An exposed β-strand offers a binder backbone hydrogen bonds, but water offers those too, so a partner must also suit the side chains around it. On this acyl-CoA thioesterase from Alphaproteobacteria, that meant aromatic and proline rings, a neighbouring helix and scattered charges. All structures and binding outcomes here came from computation rather than measurement.

The target sequence: MLTNTRVIRVQWGDCDPAGIVFYPRYFEWFDACSILLFEKATGMTKIRMLEKYHGAGLALLEARATFKVASQYGDDIEIETRVSEFRRSSFFMHHRVMKGDVLALEGFETRVWTTRDANDNNRMRSAPIPPEVRAGFDRA

The starting binder, an 81-residue miniprotein: GKVSISIRSSSSSDNSLTIYQRRELDEDGYLTDSSTVEITLSKSASSSIDFSRERVERWAEYFEERGYEPVEDSLEDVFAN

Modelled complex:
Amino acid sequence: MLTNTRVIRVQWGDCDPAGIVFYPRYFEWFDACSILLFEKATGMTKIRMLEKYHGAGLALLEARATFKVASQYGDDIEIETRVSEFRRSSFFMHHRVMKGDVLALEGFETRVWTTRDANDNNRMRSAPIPPEVRAGFDRA
Amino acid sequence: GKVSISIRSSSSSDNSLTIYQRRELDEDGYLTDSSTVEITLSKSASSSIDFSRERVERWAEYFEERGYEPVEDSLEDVFAN
């Protein structure tokens, strides 16, 4: 199963005044990690992937996280990311946030491949995941 | 978009905080402007996580700054007792 692991040193800007990671920040990290995984799967940047396959984005429909252990300023955390399931247009992300050997937090996202509407560039529409993008996850 | 806060009781030994973000597709598959954030606290006896009211309020404020409107605040019910 294809995974990507991102190491983050927690910075003050990530934290509340007590030095504890401001929990909505994890969702920003998950968004970046999901993109990095797709870049790993396809061997190209997100921008090039979207251009090549005529996509508008990997739109977030739902995100949730289960918090177990707090992280604080100066911690090194590792975020391991995978796609747990592919559907026709949608796919589910699973993120594991590790602090050493301790599972600190699990994140879950539902995302959808989108294209821009032909008549209104401000509208995005769900569309089937391109077979070439999906195939990138099978080579792992 | 909307932000709401709720608590869910749990018999599990795990303690957790769940933050949901949702954005919807309409019946034709288009992304809508209708999005919500739901913050759910699951309490258990074994947690090392500190769920202060002040922290939870700051999480709601974060989303309000991003254009989410608060739903009827049940925060008093969440931290009552």

In the starting model, the binder's second strand paired with the target's strand from L61 to F67. Its first helix covered target F22, Y23 and P24, and its loop at positions 28 to 31 reached target R123 to S126. Each design was made from, and compared with, the best so far, called the baseline. Mutated positions always belong to the binder.

The first design introduced Y to T at position 20, Q to E at 21, D to A at 50 and F to Y at 63, and the result was a predicted improvement in binding. T20 kept touching target E62 but let go of R64, E21 kept its backbone bond to target A63, A50 grazed target Y23, and Y63 still lay against target P24. Binder R66 lost its salt bridge to target E28. The contacts did not explain the gain, and all four mutations entered the baseline.

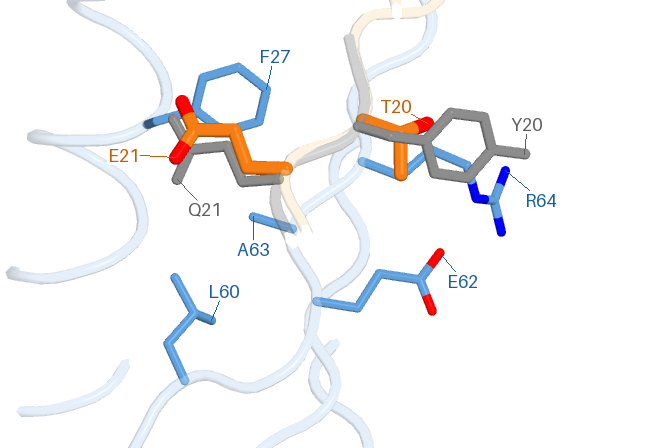
Q to E at 21 and Y to T at 20 near target F27, E62, A63 and R64, with old side chains gray, new ones orange and target residues blue. The close-ups each come from a single predicted structure, whose polar contacts are dashed; the discussion ignores those that don't recur across predictions.

After I to W at position 19, R to I at 22, R to V at 23 and W to F at 59, the binder was predicted to bind far more loosely. No reliable bound arrangement emerged. I19 had sat between target F27 and F67, where tryptophan may have been too bulky, and isoleucine could not replace R22's salt bridge to target E62.

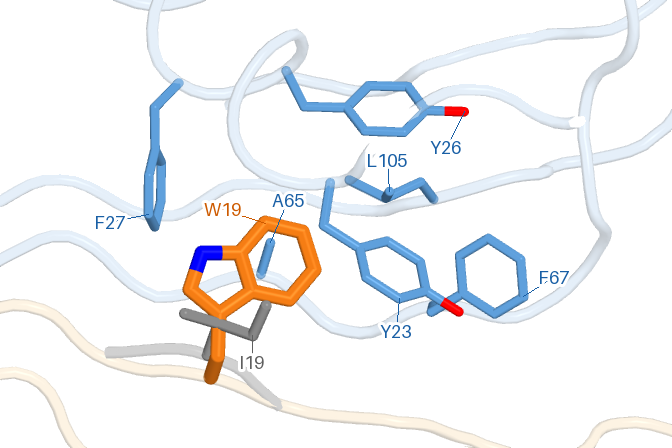
I to W at 19 among target Y23, F27, A65 and F67.

For N to E at position 15, L to T at 25 and R to M at 55, the predicted change in binding was a decrease. The binder's placement was uncertain. L25 had rested on target L61 and R55 had paired with target D16, so less nonpolar surface or the missing charge could have mattered.

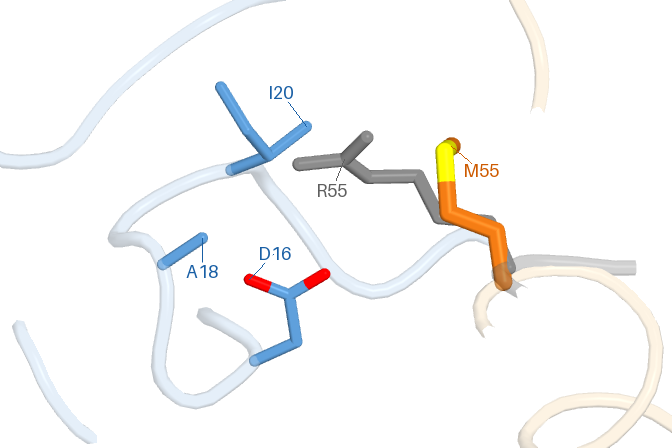
R to M at 55 beside target D16, A18 and I20.

The modelled interaction suffered badly with R to A at position 22 and R to P at 23, and no trustworthy complex was found. Alanine could not form the salt bridge to target E62. Proline lacks an amide hydrogen and fits poorly within strands, so it may have disrupted the backbone pairing of R23 with target L61.

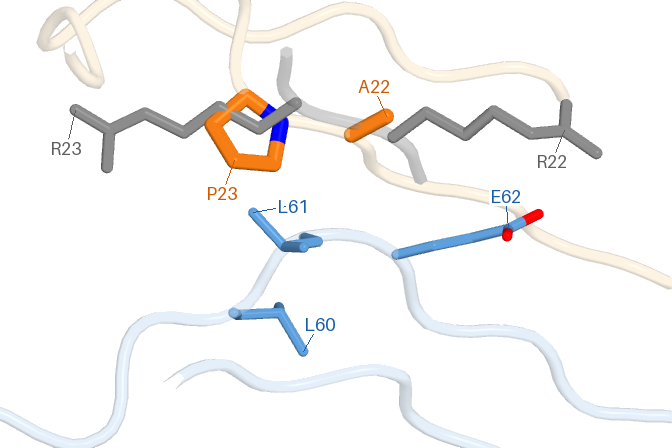
R to P at 23 and R to A at 22 alongside target L60, L61 and E62.

When D to K at position 77 was introduced into the baseline, predicted binding improved. Neither residue, on the binder's second helix, made lasting contact with the target, although binder T18 gained a hydrogen bond to target T66. Any effect of the charge reversal was presumably indirect. K77 was carried forward.

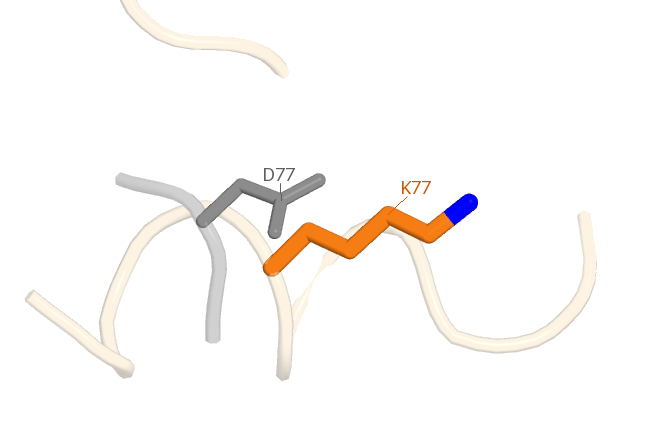
D to K at 77, with no target residue near enough to draw.

Introducing S to T at position 16, E to D at 21 and R to M at 22 gave a steep decline in predicted binding. T16 settled against target T66, but the shorter D21 no longer reached target F27. M22 touched target E62 without pairing charges, and the bond from binder T18 to target T66 vanished. These losses plausibly outweighed the new contact.

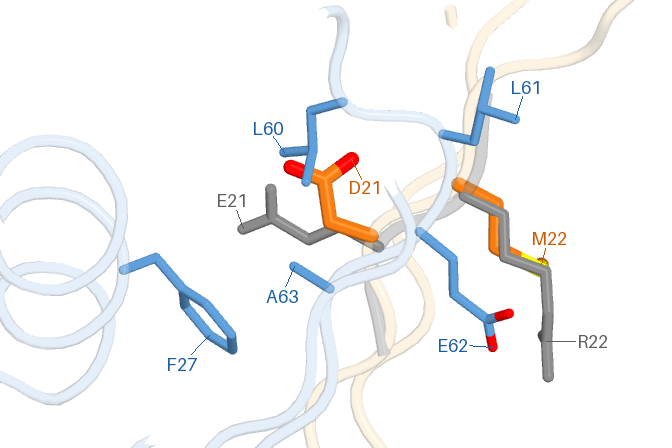
E to D at 21 and R to M at 22 near target F27, E62 and A63.

After T to R at position 20, E to F at 21 and Y to W at 62, the binder was expected to bind more loosely. R20 formed a salt bridge with target E62 but approached the like-charged R64, which may have cancelled the benefit. F21 met target L60 instead of F27, while W62 covered target F22 and P24 as tyrosine had.

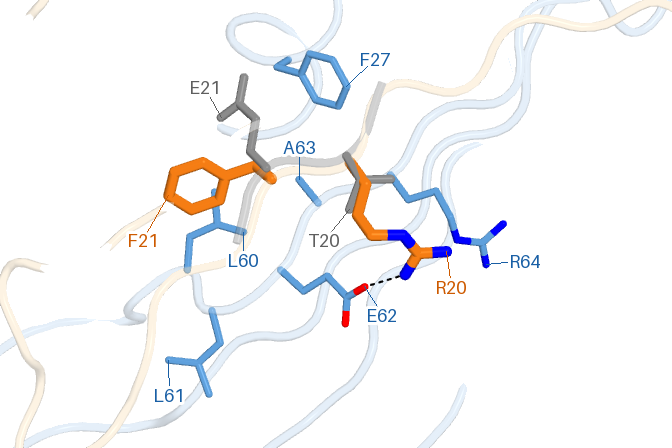
E to F at 21 and T to R at 20 near target F27, L60, E62 and R64.

For R to G at position 55, the computed change in binding was a decrease. The salt bridge to target D16 disappeared with nothing in its place. This single mutation suggested that the arginine was useful, though glycine may also have loosened the binder's helix.

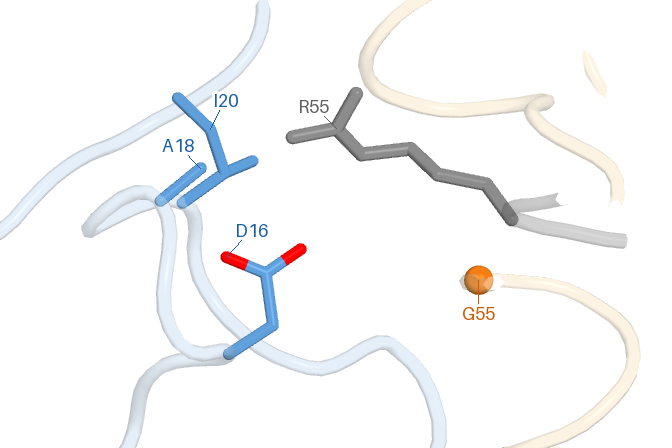
R to G at 55 beside target D16, A18 and I20.

The predicted interaction suffered with Y to Q at position 63. Tyrosine had lain against target P24, whereas glutamine found no lasting partner. Binder I19 gained contact with target Y23, but binder E21 left target F27. Aromatic faces stack well on proline rings, which a flexible amide probably could not imitate.

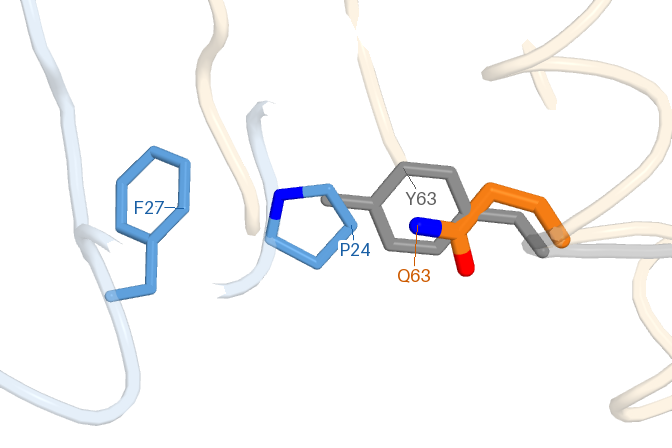
Y to Q at 63 near target P24 and F27.

When Y to D at position 63 was introduced, predicted binding was greatly weakened. The binder could not be placed with confidence. Aspartate removed the ring that had met target P24 and put a charge by a nonpolar patch, where shedding water would probably be costly.

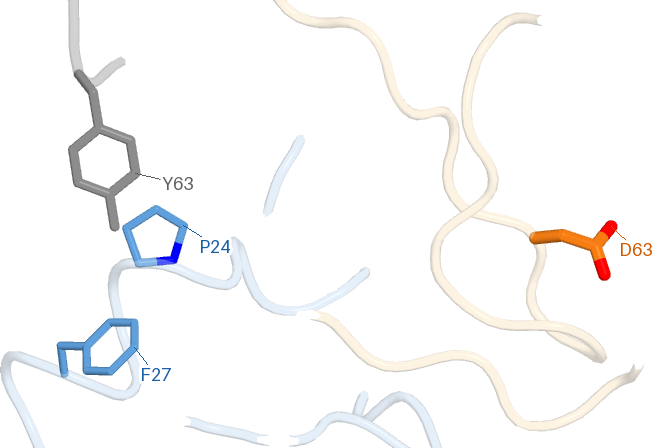
Y to D at 63 near target P24 and F27, with the variant overlaid on the earlier design's pose.

Introducing S to T at position 16 and W to I at 59 brought a large improvement in predicted binding. Serine had only brushed target T66 and F67, whereas T16 pressed against T66 and K68. I59 met target F22, Y23 and P24 just as tryptophan had, perhaps fitting more comfortably. Neither mutation was tested alone, and T16 had earlier appeared in a poorer design, so the credit stayed shared. Both joined the baseline.

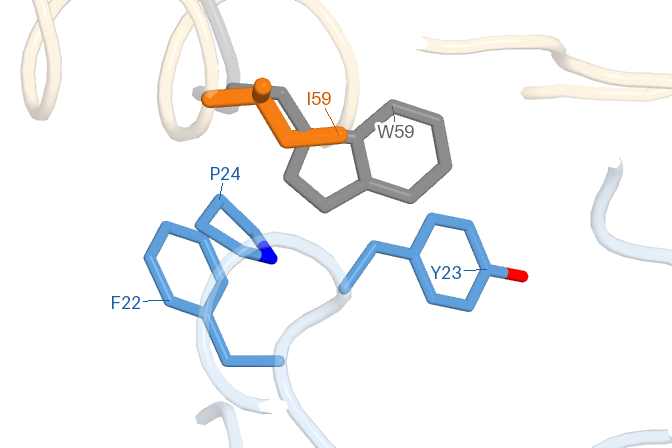
W to I at 59 against target F22, Y23 and P24.

After L to M at position 17, A to V at 60 and F to Y at 79, the binder was predicted to bind tighter. M17 kept its contact with target Y23 and its backbone bond to target F67, but lost side-chain packing on the latter. V60 and Y79 had no steady target partners, and binder L31 left target T114. The contacts offered no clear explanation, and all three mutations were kept.

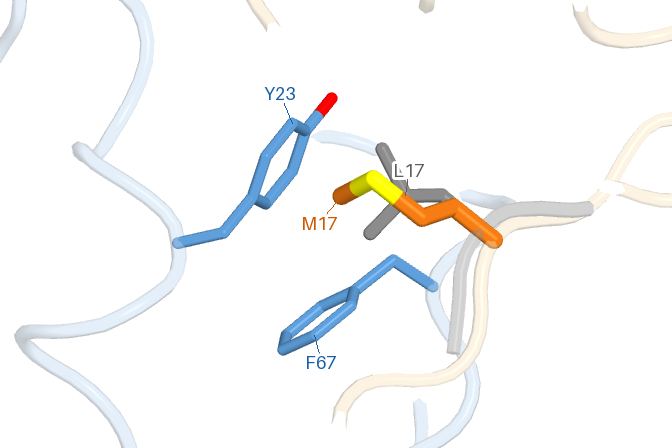
L to M at 17 beside target Y23 and F67.

For D to A at position 28, Y to L at 30 and Y to V at 62, the predicted change was a drop in binding. A28 retained its backbone bond to target R125. L30 still touched target D117, R123 and R125 but could not hydrogen-bond to D117. V62 kept target F22 while losing P24 and the hydrogen bond to target E28. Despite some new contacts elsewhere, the two tyrosines were plausibly missed.

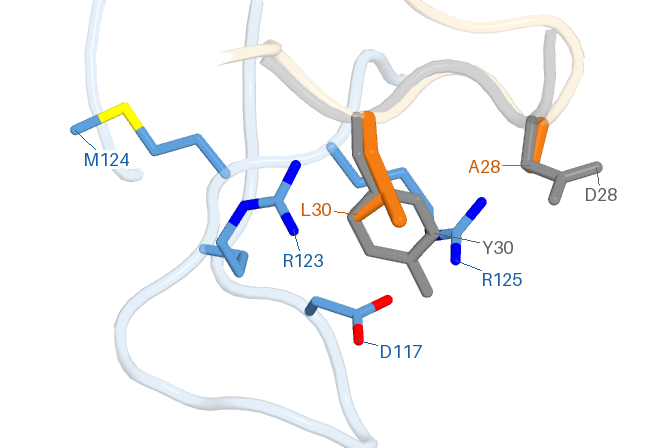
Y to L at 30 and D to A at 28 near target D117, R123 and R125.

The modelled interaction suffered severely with T to E at position 16, I to T at 19 and G to T at 29. E16 gained a salt bridge to target K68, but the smaller, more polar T19 lost target F67, and T29 kept only part of glycine's hydrogen bonding to target S126. An exposed ion pair may have been poor compensation for nonpolar packing and loop fit.

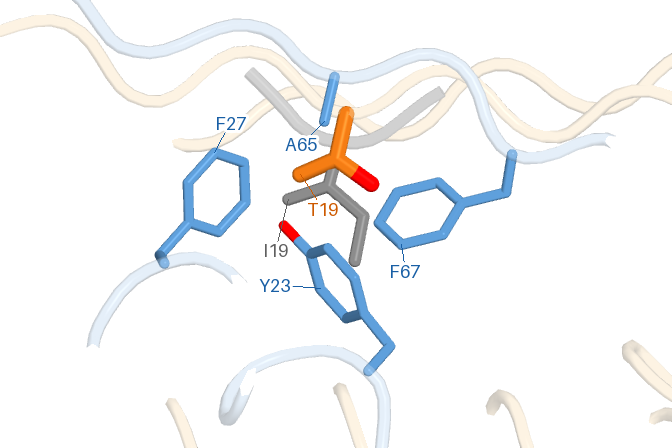
I to T at 19 among target Y23, F27, A65 and F67.

When Y to N at position 63 was introduced, predicted binding was weakened. Asparagine hydrogen-bonded to target Y23 but gave up P24, and neighbouring contacts shuffled, with binder M17 and F51 leaving Y23. Like glutamine and aspartate, it seemed a poor substitute for an aromatic ring.

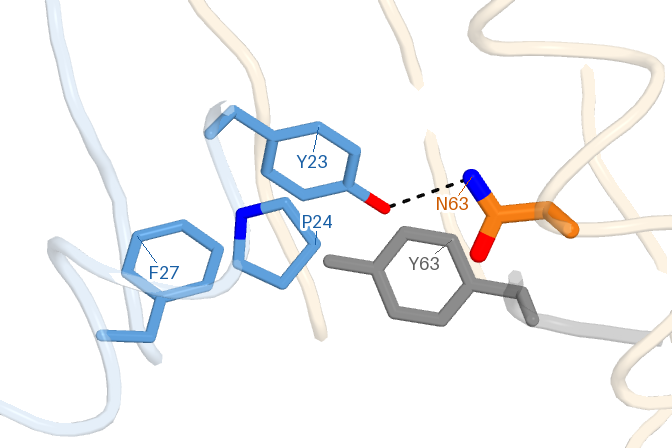
Y to N at 63 near target Y23, P24 and F27.

Introducing M to L at position 17 produced no real shift in predicted binding, so M17 stayed. Leucine regained packing against target F67 and kept the backbone bond. Either hydrophobic residue apparently served, hinting that the earlier gain owed more to V60, Y79 or both.

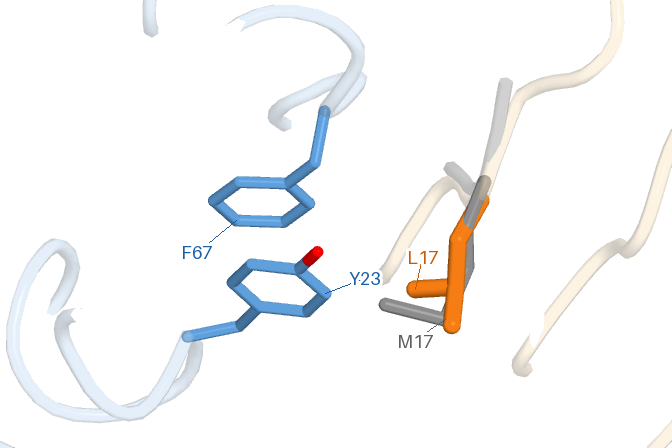
M to L at 17 beside target Y23 and F67.

After R to L at position 58, the binder was expected to bind much as before, and the baseline stood. Both side chains leaned on target P17, suggesting that this contact used arginine's hydrocarbon stem more than its charge.

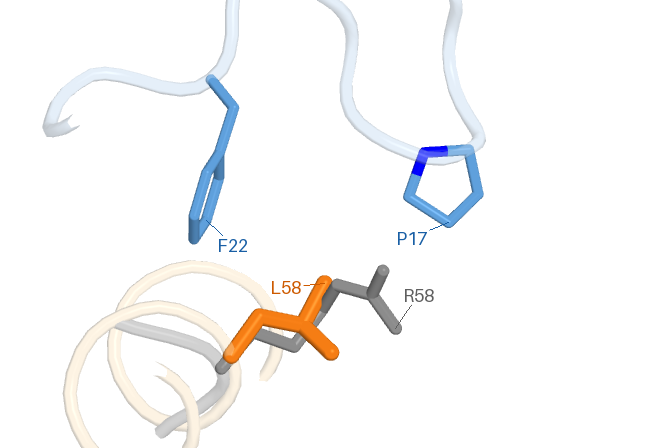
R to L at 58 near target P17 and F22.

For T to S at position 20 and R to K at 23, the computed change in binding was a decrease. S20 touched target R64 instead of E62, K23 kept the backbone bond to target L61, and binder F51 left target F67. Threonine favors strands more than serine does, but the contacts did not settle the cause.

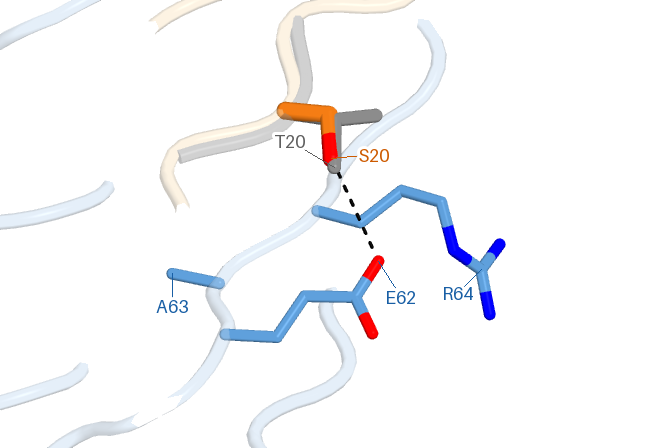
T to S at 20 near target E62, A63 and R64.

The predicted interaction suffered with E to L at position 21, L to H at 25 and R to K at 55. L21 and H25 still met target F27 and L61, respectively, and K55 kept the salt bridge to target D16 while adding contact with Y23. Binder L31 and F51, however, lost target A59 and F67, so small shifts across the interface may have been responsible.

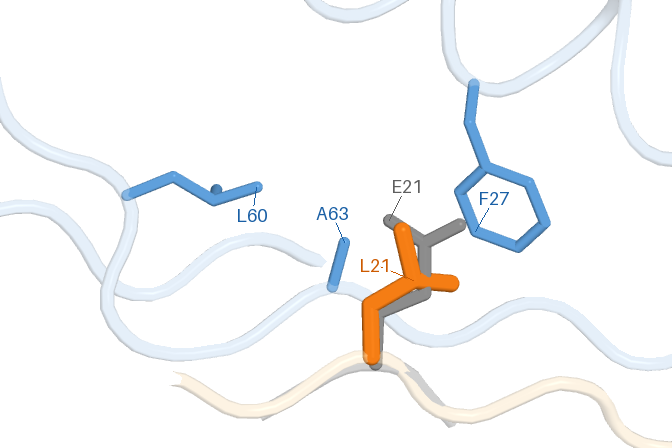
E to L at 21 near target F27, L60 and A63.

The best design overall was the one that added M17, V60 and Y79, and it also carried T16, T20, E21, A50, I59, Y63 and K77. Its interface was modelled confidently, and it was predicted to bind far better than the start.

Its sequence: GKVSISIRSSSSSDNTMTITERRELDEDGYLTDSSTVEITLSKSASSSIAFSRERVERIVEYYEERGYEPVEDSLEKVYAN

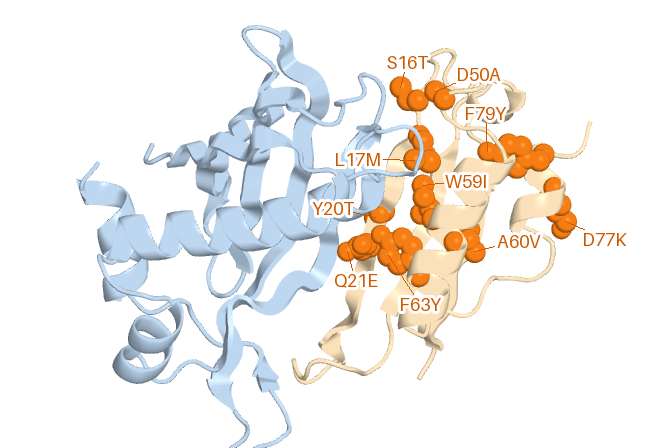
The final complex, with the target pale blue, the binder pale orange and side chains that differ from the start as orange spheres.

For this target, the predictions favored a binder strand paired through positions 17, 19, 21 and 23 with target F67, A65, A63 and L61. That strand did best with methionine or leucine at 17, isoleucine at 19, threonine at 20, glutamate at 21 and arginine at 22 facing target E62. On the helix, the clearest preferences were an aromatic ring at 63 against target P24 and arginine at 55 facing target D16, while 58 accepted arginine or leucine. Binder T16, I59, G29, Y30 and Y62 belonged to the favored set too, though they were only changed in combination. The predictions argued against nonaromatic polar residues at 63 and glycine at 55 and, less directly, against proline in the strand, tryptophan or threonine at 19, and giving up packing for a new salt bridge.